# Designing a nanobody against an olive S-protein homolog

The starting design is a 116-residue nanobody, modelled with all three CDRs and part of its framework against an S-protein homolog from olive (Olea europaea subsp. europaea).

Target: MGYKPIVYSKKFNINFVNDLSNPITVRCLRGDWTARTGVPPHGGVAQFSFDCKDRDKPPILAQMYTVDSYYDLSVDIDIQKGCKDCAERGCFWSVRQDGLYQLINGKWVKVGYWDPDR

Starting nanobody: EVQLVESGGGQVETGGSLRLSCQASGSVSKMLELAWFRQRPGKEREFVATILKHGGRITYGSSVKGRFTISRDNAKSTVYLQMNSLKPEDTAVYYCYALYRRVESWGQGTQVTVSS

Structure prediction before any mutation:
């Protein structure tokens, strides 16, 4: 069996910034694939990388929560959209007390609320 | 934990149709993700279709897009997969999947066999 040719493949990164005073867990799911990490408070960052050739994979669902929280934040990222929007510099979310923010054109825009909504 | 039970599998000729059902023990409207996956002989489990809670977004694998339709009936706590224009390469065990909060649940699978 010979080597497969090297195929240049585009990748994208998603980043979750913990702007809370407590640690959080970030968990990414895509079908039966999962990964998770603990993220230190006060600006700690979790990064996950995905291959753009995986365009027939389900959307990525990211969940963010603290150990003691009844509530979760979540966001879904379509692979094709991630490859279009997040390949060069990555995409960034900030986890805050009042919800989830995304960095869009240099500005933090609120995109989510702690679920259940309260 | 959500219990998922698939039904509706069976044998059908090429070009035929089948509808799979997945009965859930909890409210399907509260699931962050509802999906169908399949495992073809000798292959890894692969994505077929999903409904995401956020925005009701529906996504299909490229090999089934235009032929398969995922839907749900909240009153019956059921997820469906309508499979039309079936091909021999659709032969697989089909699995129902649900994500409720932080808990993933899988059904035991239902066999679909498409004869030429």
């Amino acid at each position: 069996m010979g080597y497969k040719p090297i195929v240049y493949s585009k990748k994208f990164n998603i980043n979750f910034v913990n702007d809370l005073s407590n640690p959080i867990t970030v968990r990414c799911l895509r079908g039966d694939w999962t990964a998770r990490t603990g993220v230190p408070p006060h600006g700690g960052v979790a990064q996950f990388s995905f291959d753009c050739k995986d365009r027939d994979k389900p959307p990525i669902l990211a969940q963010m929560y603290t150990v003691d929280s009844y509530y979760d934040l979540s966001v879904d990222i379509d692979i094709q959209k991630g490859c279009k929007d997040c390949a060069e510099r990555g995409c960034f979310w900030s986890v805050r007390q009042d919800g989830l923010y995304q960095l869009i054109n240099g500005k933090w825009v609120k995109v989510g609320y702690w679920d259940p909504d309260r | 934990e959500v219990q998922l039970v698939e039904s509706g599998g069976g044998q059908v000729e090429t070009g035929g149709s089948l509808r799979l059902s997945c009965q859930a023990s909890g409210s399907v409207s509260k699931m962050l993700e509802l999906a169908w996956f399949r495992q073809r002989p000798g292959k890894e489990r692969e994505f077929v279709a999903t409904i995401l809670k956020h925005g009701g977004r529906i996504t299909y694998g490229s090999s089934v897009k235009g032929r398969f339709t995922i839907s749900r009936d909240n009153a019956k706590s059921t997820v469906y997969l309508q499979m039309n224009s079936l091909k021999p390469e659709d032969t697989a065990v089909y699995y129902c999947y649900a994500l409720y909060r932080r808990v993933e649940s899988w059904g035991q699978g239902t066999q679909v066999t498409v004869s030429s």

Numbering runs sequentially along each chain, without an antibody scheme. CDR1 touches the target's Leu61, while CDR2 covers its Pro59 and forms salt bridges with its Asp76 and Asp115. CDR3 hydrogen-bonds to the target's Arg27, Gln63 and Ser69, and framework aromatics rest against its Gly31, Asp32 and Pro58.

Structures and binding effects here are all predicted from computer models, not measured. Each candidate mutates the nanobody and is compared with the parent sequence, the leading design at that point.

Candidate 1 puts isoleucine in place of Arg102 and methionine in place of Glu104, both in CDR3. Arg102 lies against the target's Tyr65 and hydrogen-bonds to its Arg27 and Ser69, while Glu104 grazes its Arg27 and Leu29. Swapped into the parent sequence, the pair is predicted to impair binding severely. No reliable bound structure emerges. Losing arginine's polar reach may matter, but either mutation could be responsible.

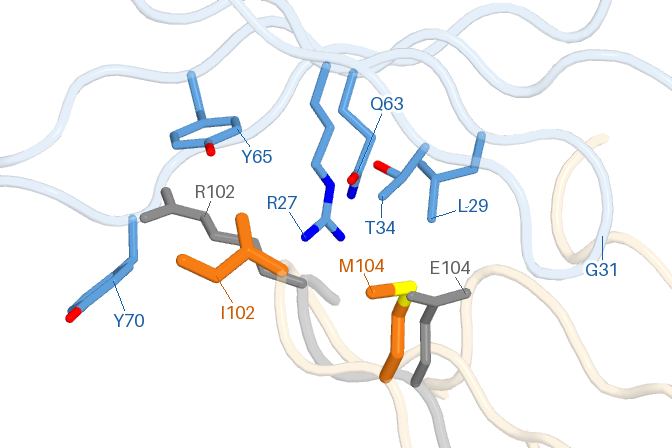
Isoleucine in place of Arg102 and methionine in place of Glu104 near the target's Arg27, Leu29 and Tyr65, with old side chains gray, new ones orange and target residues blue. Only one of the repeated predictions is pictured each time, with dashes for its possible hydrogen bonds; a bond that most other predictions lack is treated as absent in the text.

Candidate 2 has leucine in place of Tyr97, which skims the target's Leu29, and lysine in place of Arg102. Together they greatly weaken predicted binding, and again the nanobody cannot be placed with confidence. Lysine keeps the charge but lacks arginine's flat, hydrogen-bonding tip, a possible explanation that the second mutation leaves unsettled.

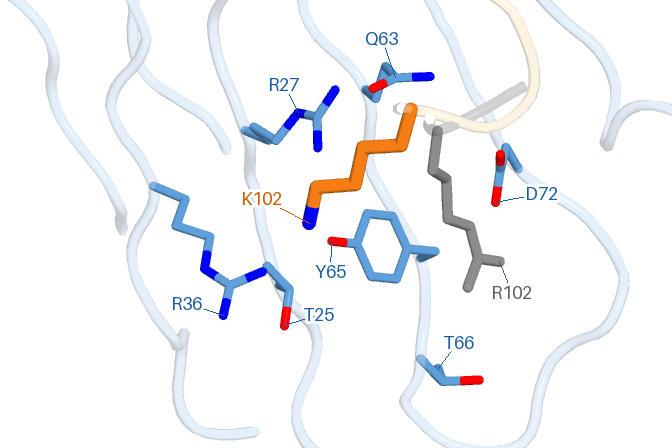
Lysine in place of Arg102, overlaid on the earlier design's pose near the target's Arg27, Tyr65 and Asp72.

Candidate 3 uses tyrosine in place of Glu33 in CDR1 and arginine in place of Val103 in CDR3. Neither old residue has a consistent partner. For this variant, the predicted affinity improves, and it becomes the parent sequence. Tyr33 meets the target's Leu61 and hydrogen-bonds to its Pro59 backbone. Arg103 finds no lasting contact, though neighboring Arg101 now touches the target's Arg118. An aromatic ring plausibly suits the nonpolar patch, but the mutations arrive together.

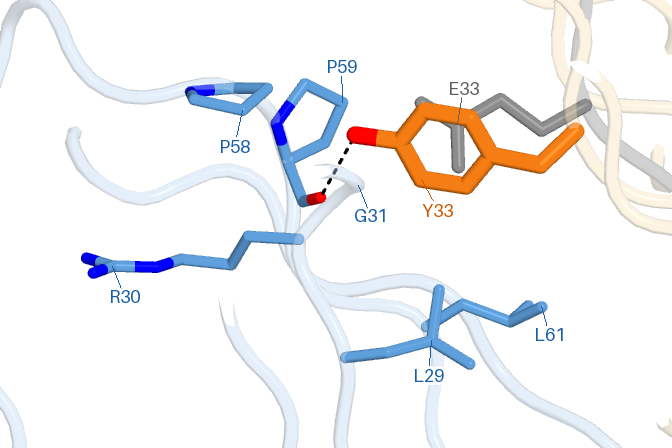
Tyrosine in place of Glu33 beside the target's Leu29, Arg30, Pro59 and Leu61.

Candidate 4 brings valine in place of Leu52 and tyrosine in place of Arg101. Leu52, in CDR2, spans the target's Pro59 and Asp76; Arg101, in CDR3, touches its Arg118 and makes a backbone hydrogen bond to its Gln63. In the parent sequence, these changes impair modelled binding. Tyr101 keeps the old contacts and adds the target's Tyr70, but Val52 falls short of Pro59, which may outweigh that addition.

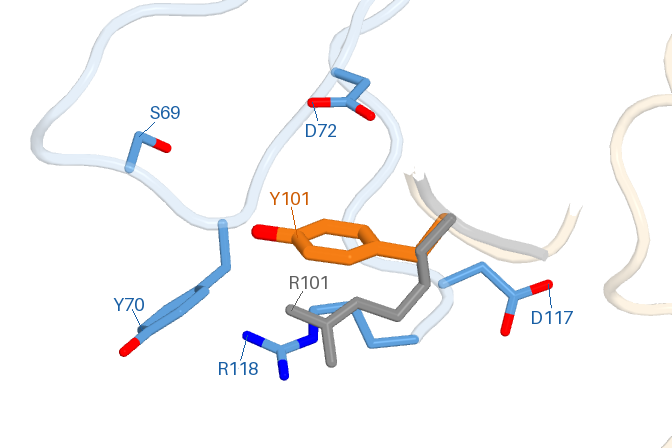
Tyrosine in place of Arg101 near the target's Tyr70, Asp117 and Arg118.

Candidate 5 combines tyrosine in place of Arg101 with glutamine in place of His54, a CDR2 residue now hydrogen-bonded to the target's Asp76. The combination strengthens predicted binding, and both mutations carry forward. Gln54 only brushes the target's Ser74 to Asp76 stretch and Val111. Tyr101 lies against the target's Tyr70 and Arg118, and the nanobody's Tyr100 and Tyr33 gain Arg118 and Arg30 respectively. A ring may suit Arg118 better than another positive charge does, although glutamine could also contribute.

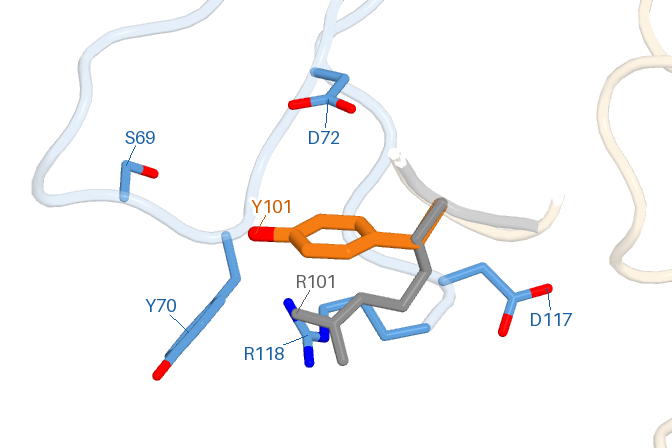
Tyrosine in place of Arg101, with the target's Ser69, Tyr70 and Arg118.

Candidate 6 tests valine in place of Leu52 alone, at the contact with the target's Pro59 and Asp76. The computed affinity declines sharply. Val52 again keeps only Asp76, and CDR1 loses contacts with the target's Leu29, Arg30 and Leu61. Leucine's extra length apparently reaches the proline and helps seat the neighboring loop.

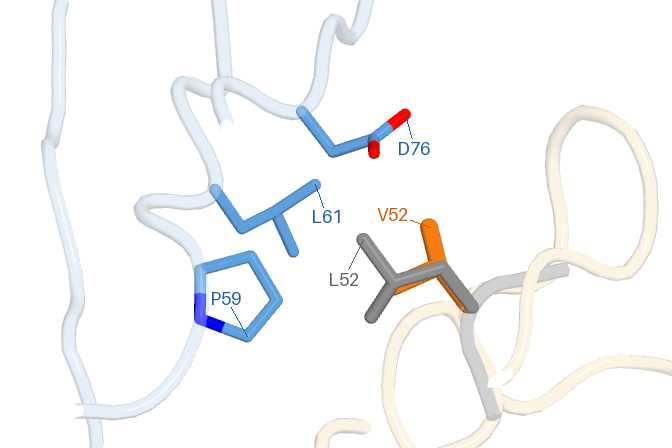
Valine in place of Leu52 beside the target's Pro59, Leu61 and Asp76.

Candidate 7 puts proline in place of Glu104, which now just grazes the target's Gly31. Swapped into the parent sequence, it is expected to impair binding badly, and no dependable pose is found. So faint a contact hardly explains this. Proline restricts the backbone and removes its amide hydrogen, so it may distort the end of CDR3.

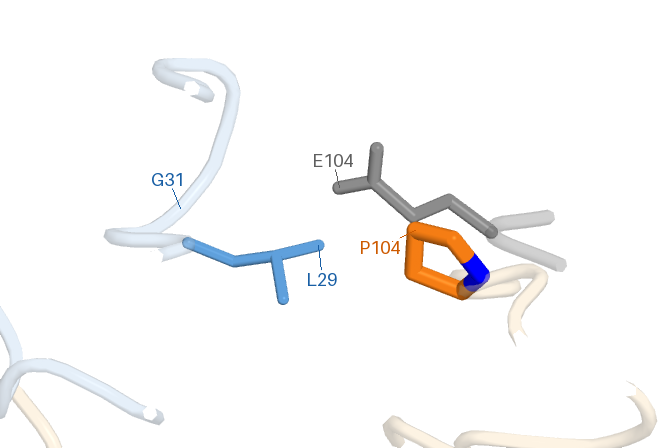
Proline in place of Glu104 near the target's Leu29 and Gly31.

Candidate 8 restores glutamate in place of Tyr33, whose ring touches the target's Leu29, Arg30, Pro59 and Leu61 while its side of the loop is tied to the Pro59 backbone by a hydrogen bond. The mutation weakens predicted binding. Glu33 merely skims the target's Pro58, and the nanobody's Tyr97 and Trp106 lose their packing with Gly31. This isolates tyrosine's value: a small, charged side chain seems a poor cover for this largely nonpolar patch.

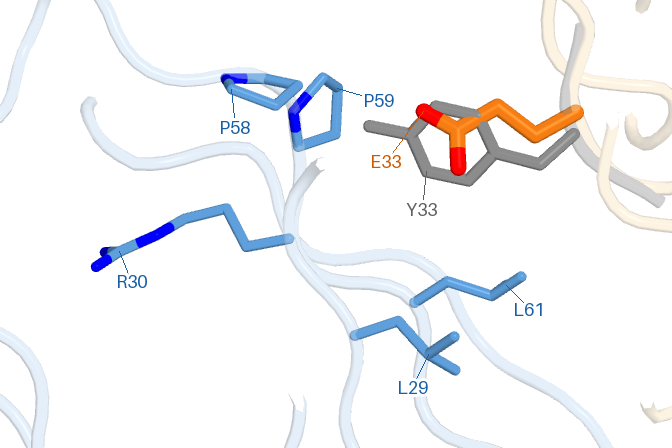
Glutamate in place of Tyr33 near the target's Pro58, Pro59 and Leu61.

Candidate 9 has valine in place of Leu99, a CDR3 residue resting on the target's Leu29. The modelled affinity improves, making this the parent sequence. Val99 touches both Leu29 and Leu61 of the target. The nanobody's Gln54 gains a hydrogen bond to the Ser74 backbone, and Glu104 picks up Leu29 as Tyr33 releases it. The compact, branched side chain probably lets the surfaces settle together better.

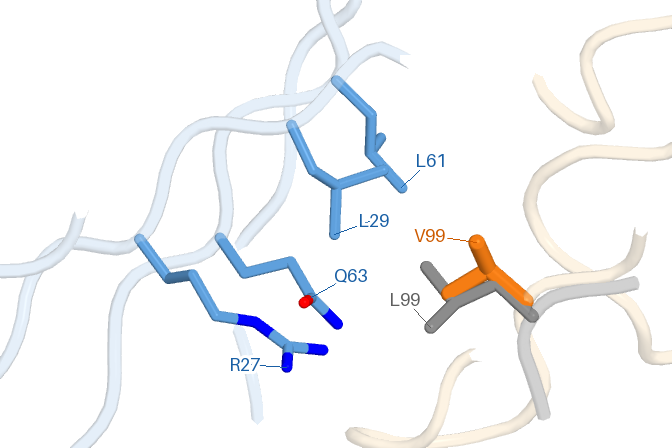
Valine in place of Leu99 beside the target's Leu29 and Leu61.

Candidate 10 uses arginine in place of Lys53, which forms salt bridges from CDR2 to the target's Asp115 and Asp117, and leucine in place of Val99, which contacts its Leu29 and Leu61. Introduced into the parent sequence, they impair predicted binding. Arg53 preserves the bridges and Glu104 gains one to the target's Arg27, but Leu99 loses Leu61 and Gln54 loses its bond to Ser74. Undoing the valine is the likelier cause.

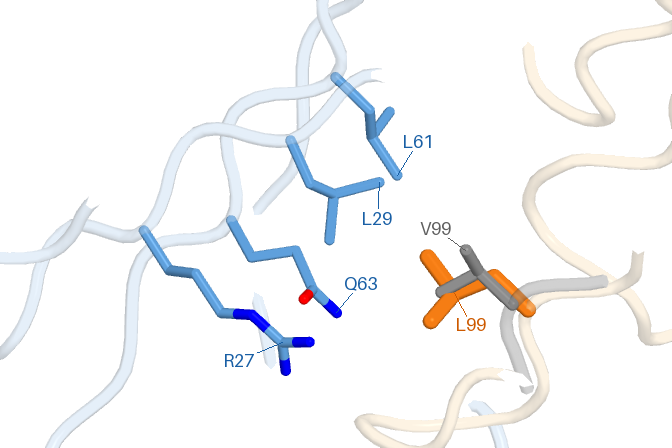
Leucine in place of Val99 near the target's Arg27, Leu29 and Leu61.

Candidate 11 pairs leucine in place of Val99 with aspartate in place of Gly56, a CDR2 residue without a regular target partner. The pair greatly weakens computed binding. The same Leu61 contact and Ser74 bond disappear, and the new aspartate engages nothing consistently. The steeper fall suggests an added cost at position 56, perhaps from lost glycine flexibility or negative charge near an acidic surface.

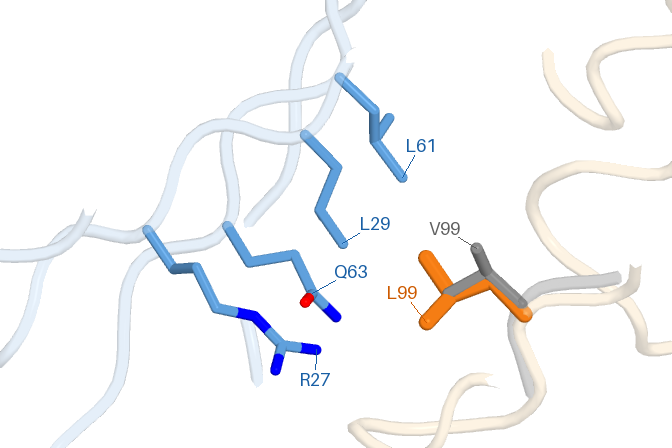
Leucine in place of Val99, with the target's Leu29, Leu61 and Gln63.

Candidate 12 tries arginine in place of Lys53 by itself, opposite the target's Asp115 and Asp117. The predicted affinity holds about steady, and the parent sequence keeps lysine. The salt bridges survive, so either positive side chain seems to serve. That also points to Leu99 as the liability in candidate 10.

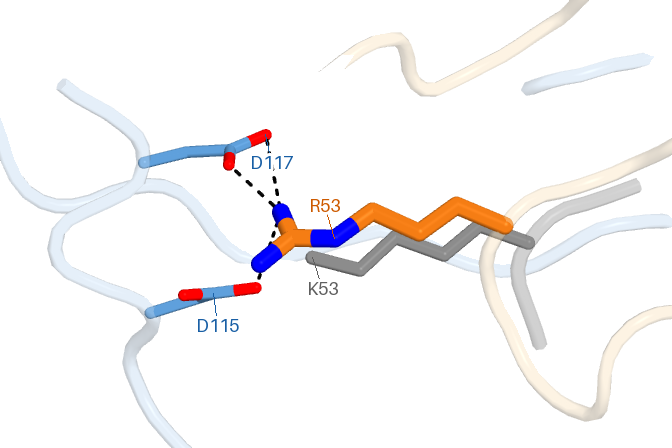
Arginine in place of Lys53 beside the target's Asp115 and Asp117.

Candidate 13 places glutamate in place of Thr50, a CDR2 residue lying against the target's Pro59. In the parent sequence, this change severely impairs modelled binding. Glu50 only brushes the target's Gly31 and Pro58. Contacts shift around it: the nanobody's Tyr33 loses Arg30 and its bond to Pro59, and Phe37 loses Pro58. A longer, charged side chain probably cannot be accommodated against the prolines.

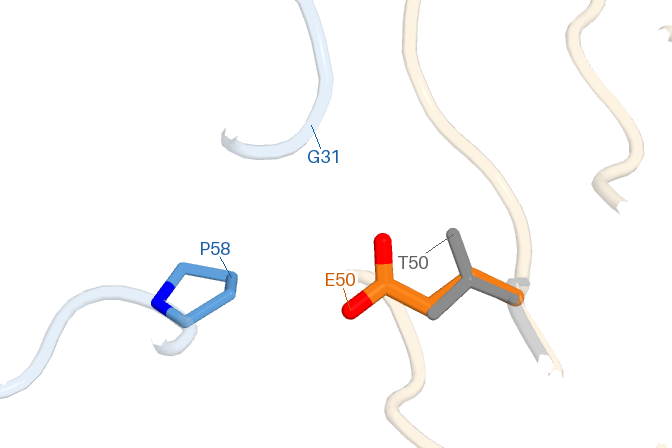
Glutamate in place of Thr50 near the target's Gly31 and Pro58, with the old binder overlaid on the new pose.

Candidate 14 has valine in place of Thr50 and tyrosine in place of Arg102, which by now adds a salt bridge with the target's Asp72 to its original contacts. The mutations are predicted to weaken binding greatly. Val50 retains the target's Pro59. Tyr102 retains Arg27 and Tyr65 but loses Ser69 and Asp72, and the nanobody's Lys53 lets go of Asp117. Arginine's missing polar links are the likelier cause, though valine is never tested alone.

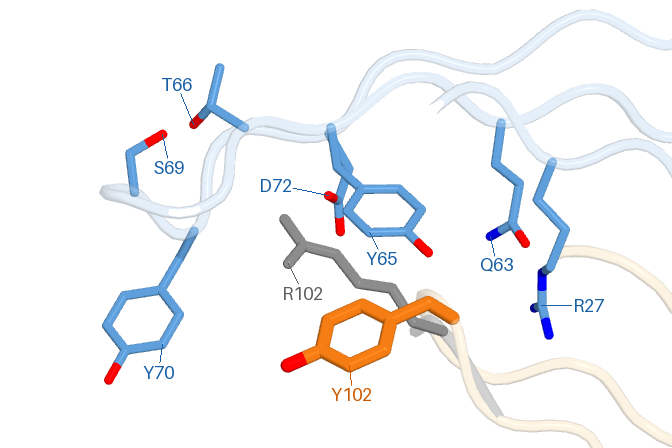
Tyrosine in place of Arg102 near the target's Tyr65, Ser69 and Asp72.

Candidate 15 puts leucine in place of Glu104, which now rests against the target's Leu29. The expected affinity declines. Leu104 keeps that contact and Trp106 gains the target's Asp32, but the nanobody's Tyr33 loses Arg30 and Lys53 loses Asp117. The local contacts give no clear explanation; glutamate's charge may be useful near the target's Arg27.

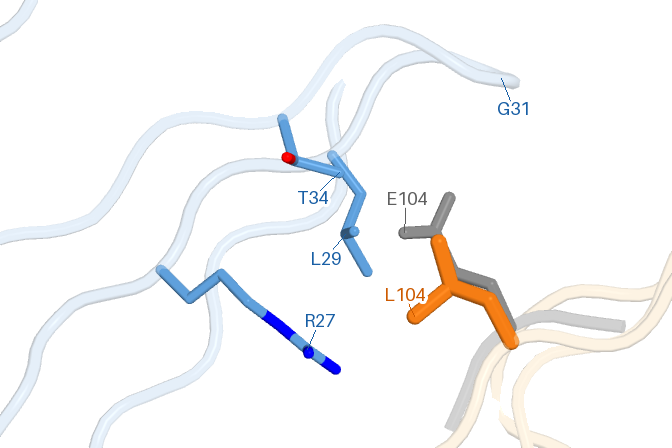
Leucine in place of Glu104 near the target's Arg27, Leu29 and Gly31.

Candidate 16 brings asparagine in place of Tyr97 and arginine in place of Tyr101. Tyr97 now touches the target's Gly31 and bonds to its backbone, while Tyr101 contacts its Gln63, Tyr70 and Arg118. Swapped into the parent sequence, they sharply impair predicted binding. Asn97 makes no persistent contact. Arg101 keeps Gln63 but trades the other partners for a salt bridge to Asp117, which Lys53 loses, and Tyr33 loosens too. Losing either ring could account for this.

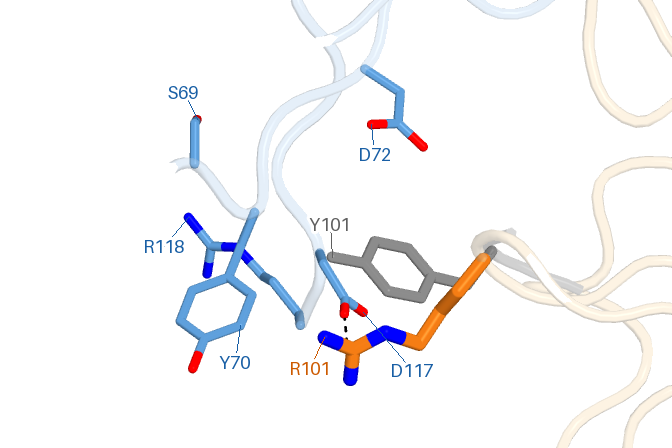
Arginine in place of Tyr101 near the target's Tyr70, Asp117 and Arg118.

Candidate 17 uses glutamate in place of Tyr33, which covers the target's Arg30, Pro59 and Leu61, and arginine in place of Gln54, which bonds to its Ser74 backbone. The pair weakens computed binding. Glu33 only grazes the target's Pro58 and Leu61, and Arg54 bonds to its Val111 backbone instead. New CDR3 links to the target's Arg27 and Tyr71 do not compensate. Losing Tyr33 was already unfavorable alone, so arginine's own effect is unclear.

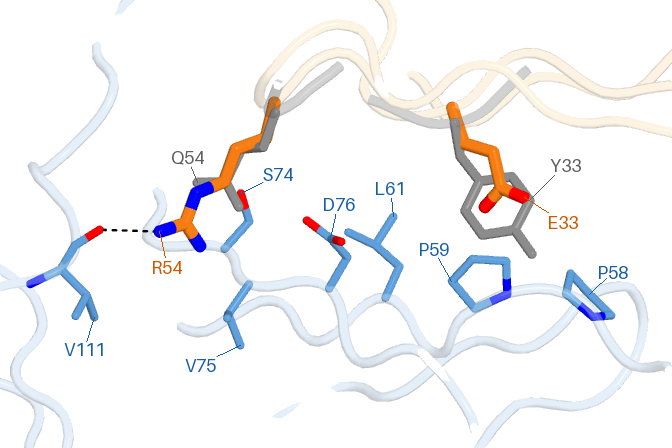
Glutamate in place of Tyr33 and arginine in place of Gln54, with the target's Pro59, Leu61, Ser74 and Val111.

The best design overall is candidate 9, carrying Tyr33, Gln54, Val99, Tyr101 and Arg103. Its interface is confidently modelled, and its predicted binding is far better than the starting design's.

Final nanobody: EVQLVESGGGQVETGGSLRLSCQASGSVSKMLYLAWFRQRPGKEREFVATILKQGGRITYGSSVKGRFTISRDNAKSTVYLQMNSLKPEDTAVYYCYAVYYRRESWGQGTQVTVSS

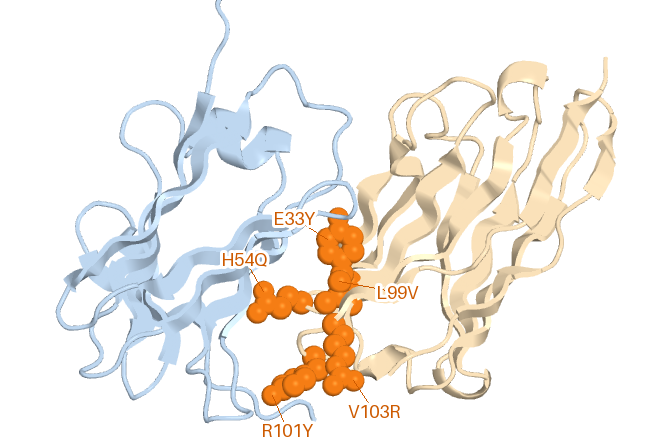
The final complex, with the target pale blue, the nanobody pale orange and side chains that differ from the start as orange spheres.

The predictions favor a close, mostly nonpolar fit over the target's Leu29, Pro58, Pro59 and Leu61. Single mutations support an aromatic tyrosine at nanobody position 33, leucine's reach at 52, a compact valine at 99 and a small, uncharged threonine at 50. Framework Phe37, Phe47 and Trp106 extend this surface.

Around it, the models favor positive side chains facing the target's aspartates: lysine or arginine at 53 for Asp115 and Asp117, Arg57 for Asp76, and Arg102 for Asp72. Every candidate replacing Arg102 fares far worse, though each carries a second mutation. Support for the nanobody's Tyr97 against Gly31, Tyr101 against Tyr70 and Arg118, and Gln54 near Ser74 likewise comes from paired changes.

The predictions argue against glutamate at 33 or 50, valine at 52, leucine at 99, proline or leucine in place of Glu104, and probably aspartate in place of Gly56.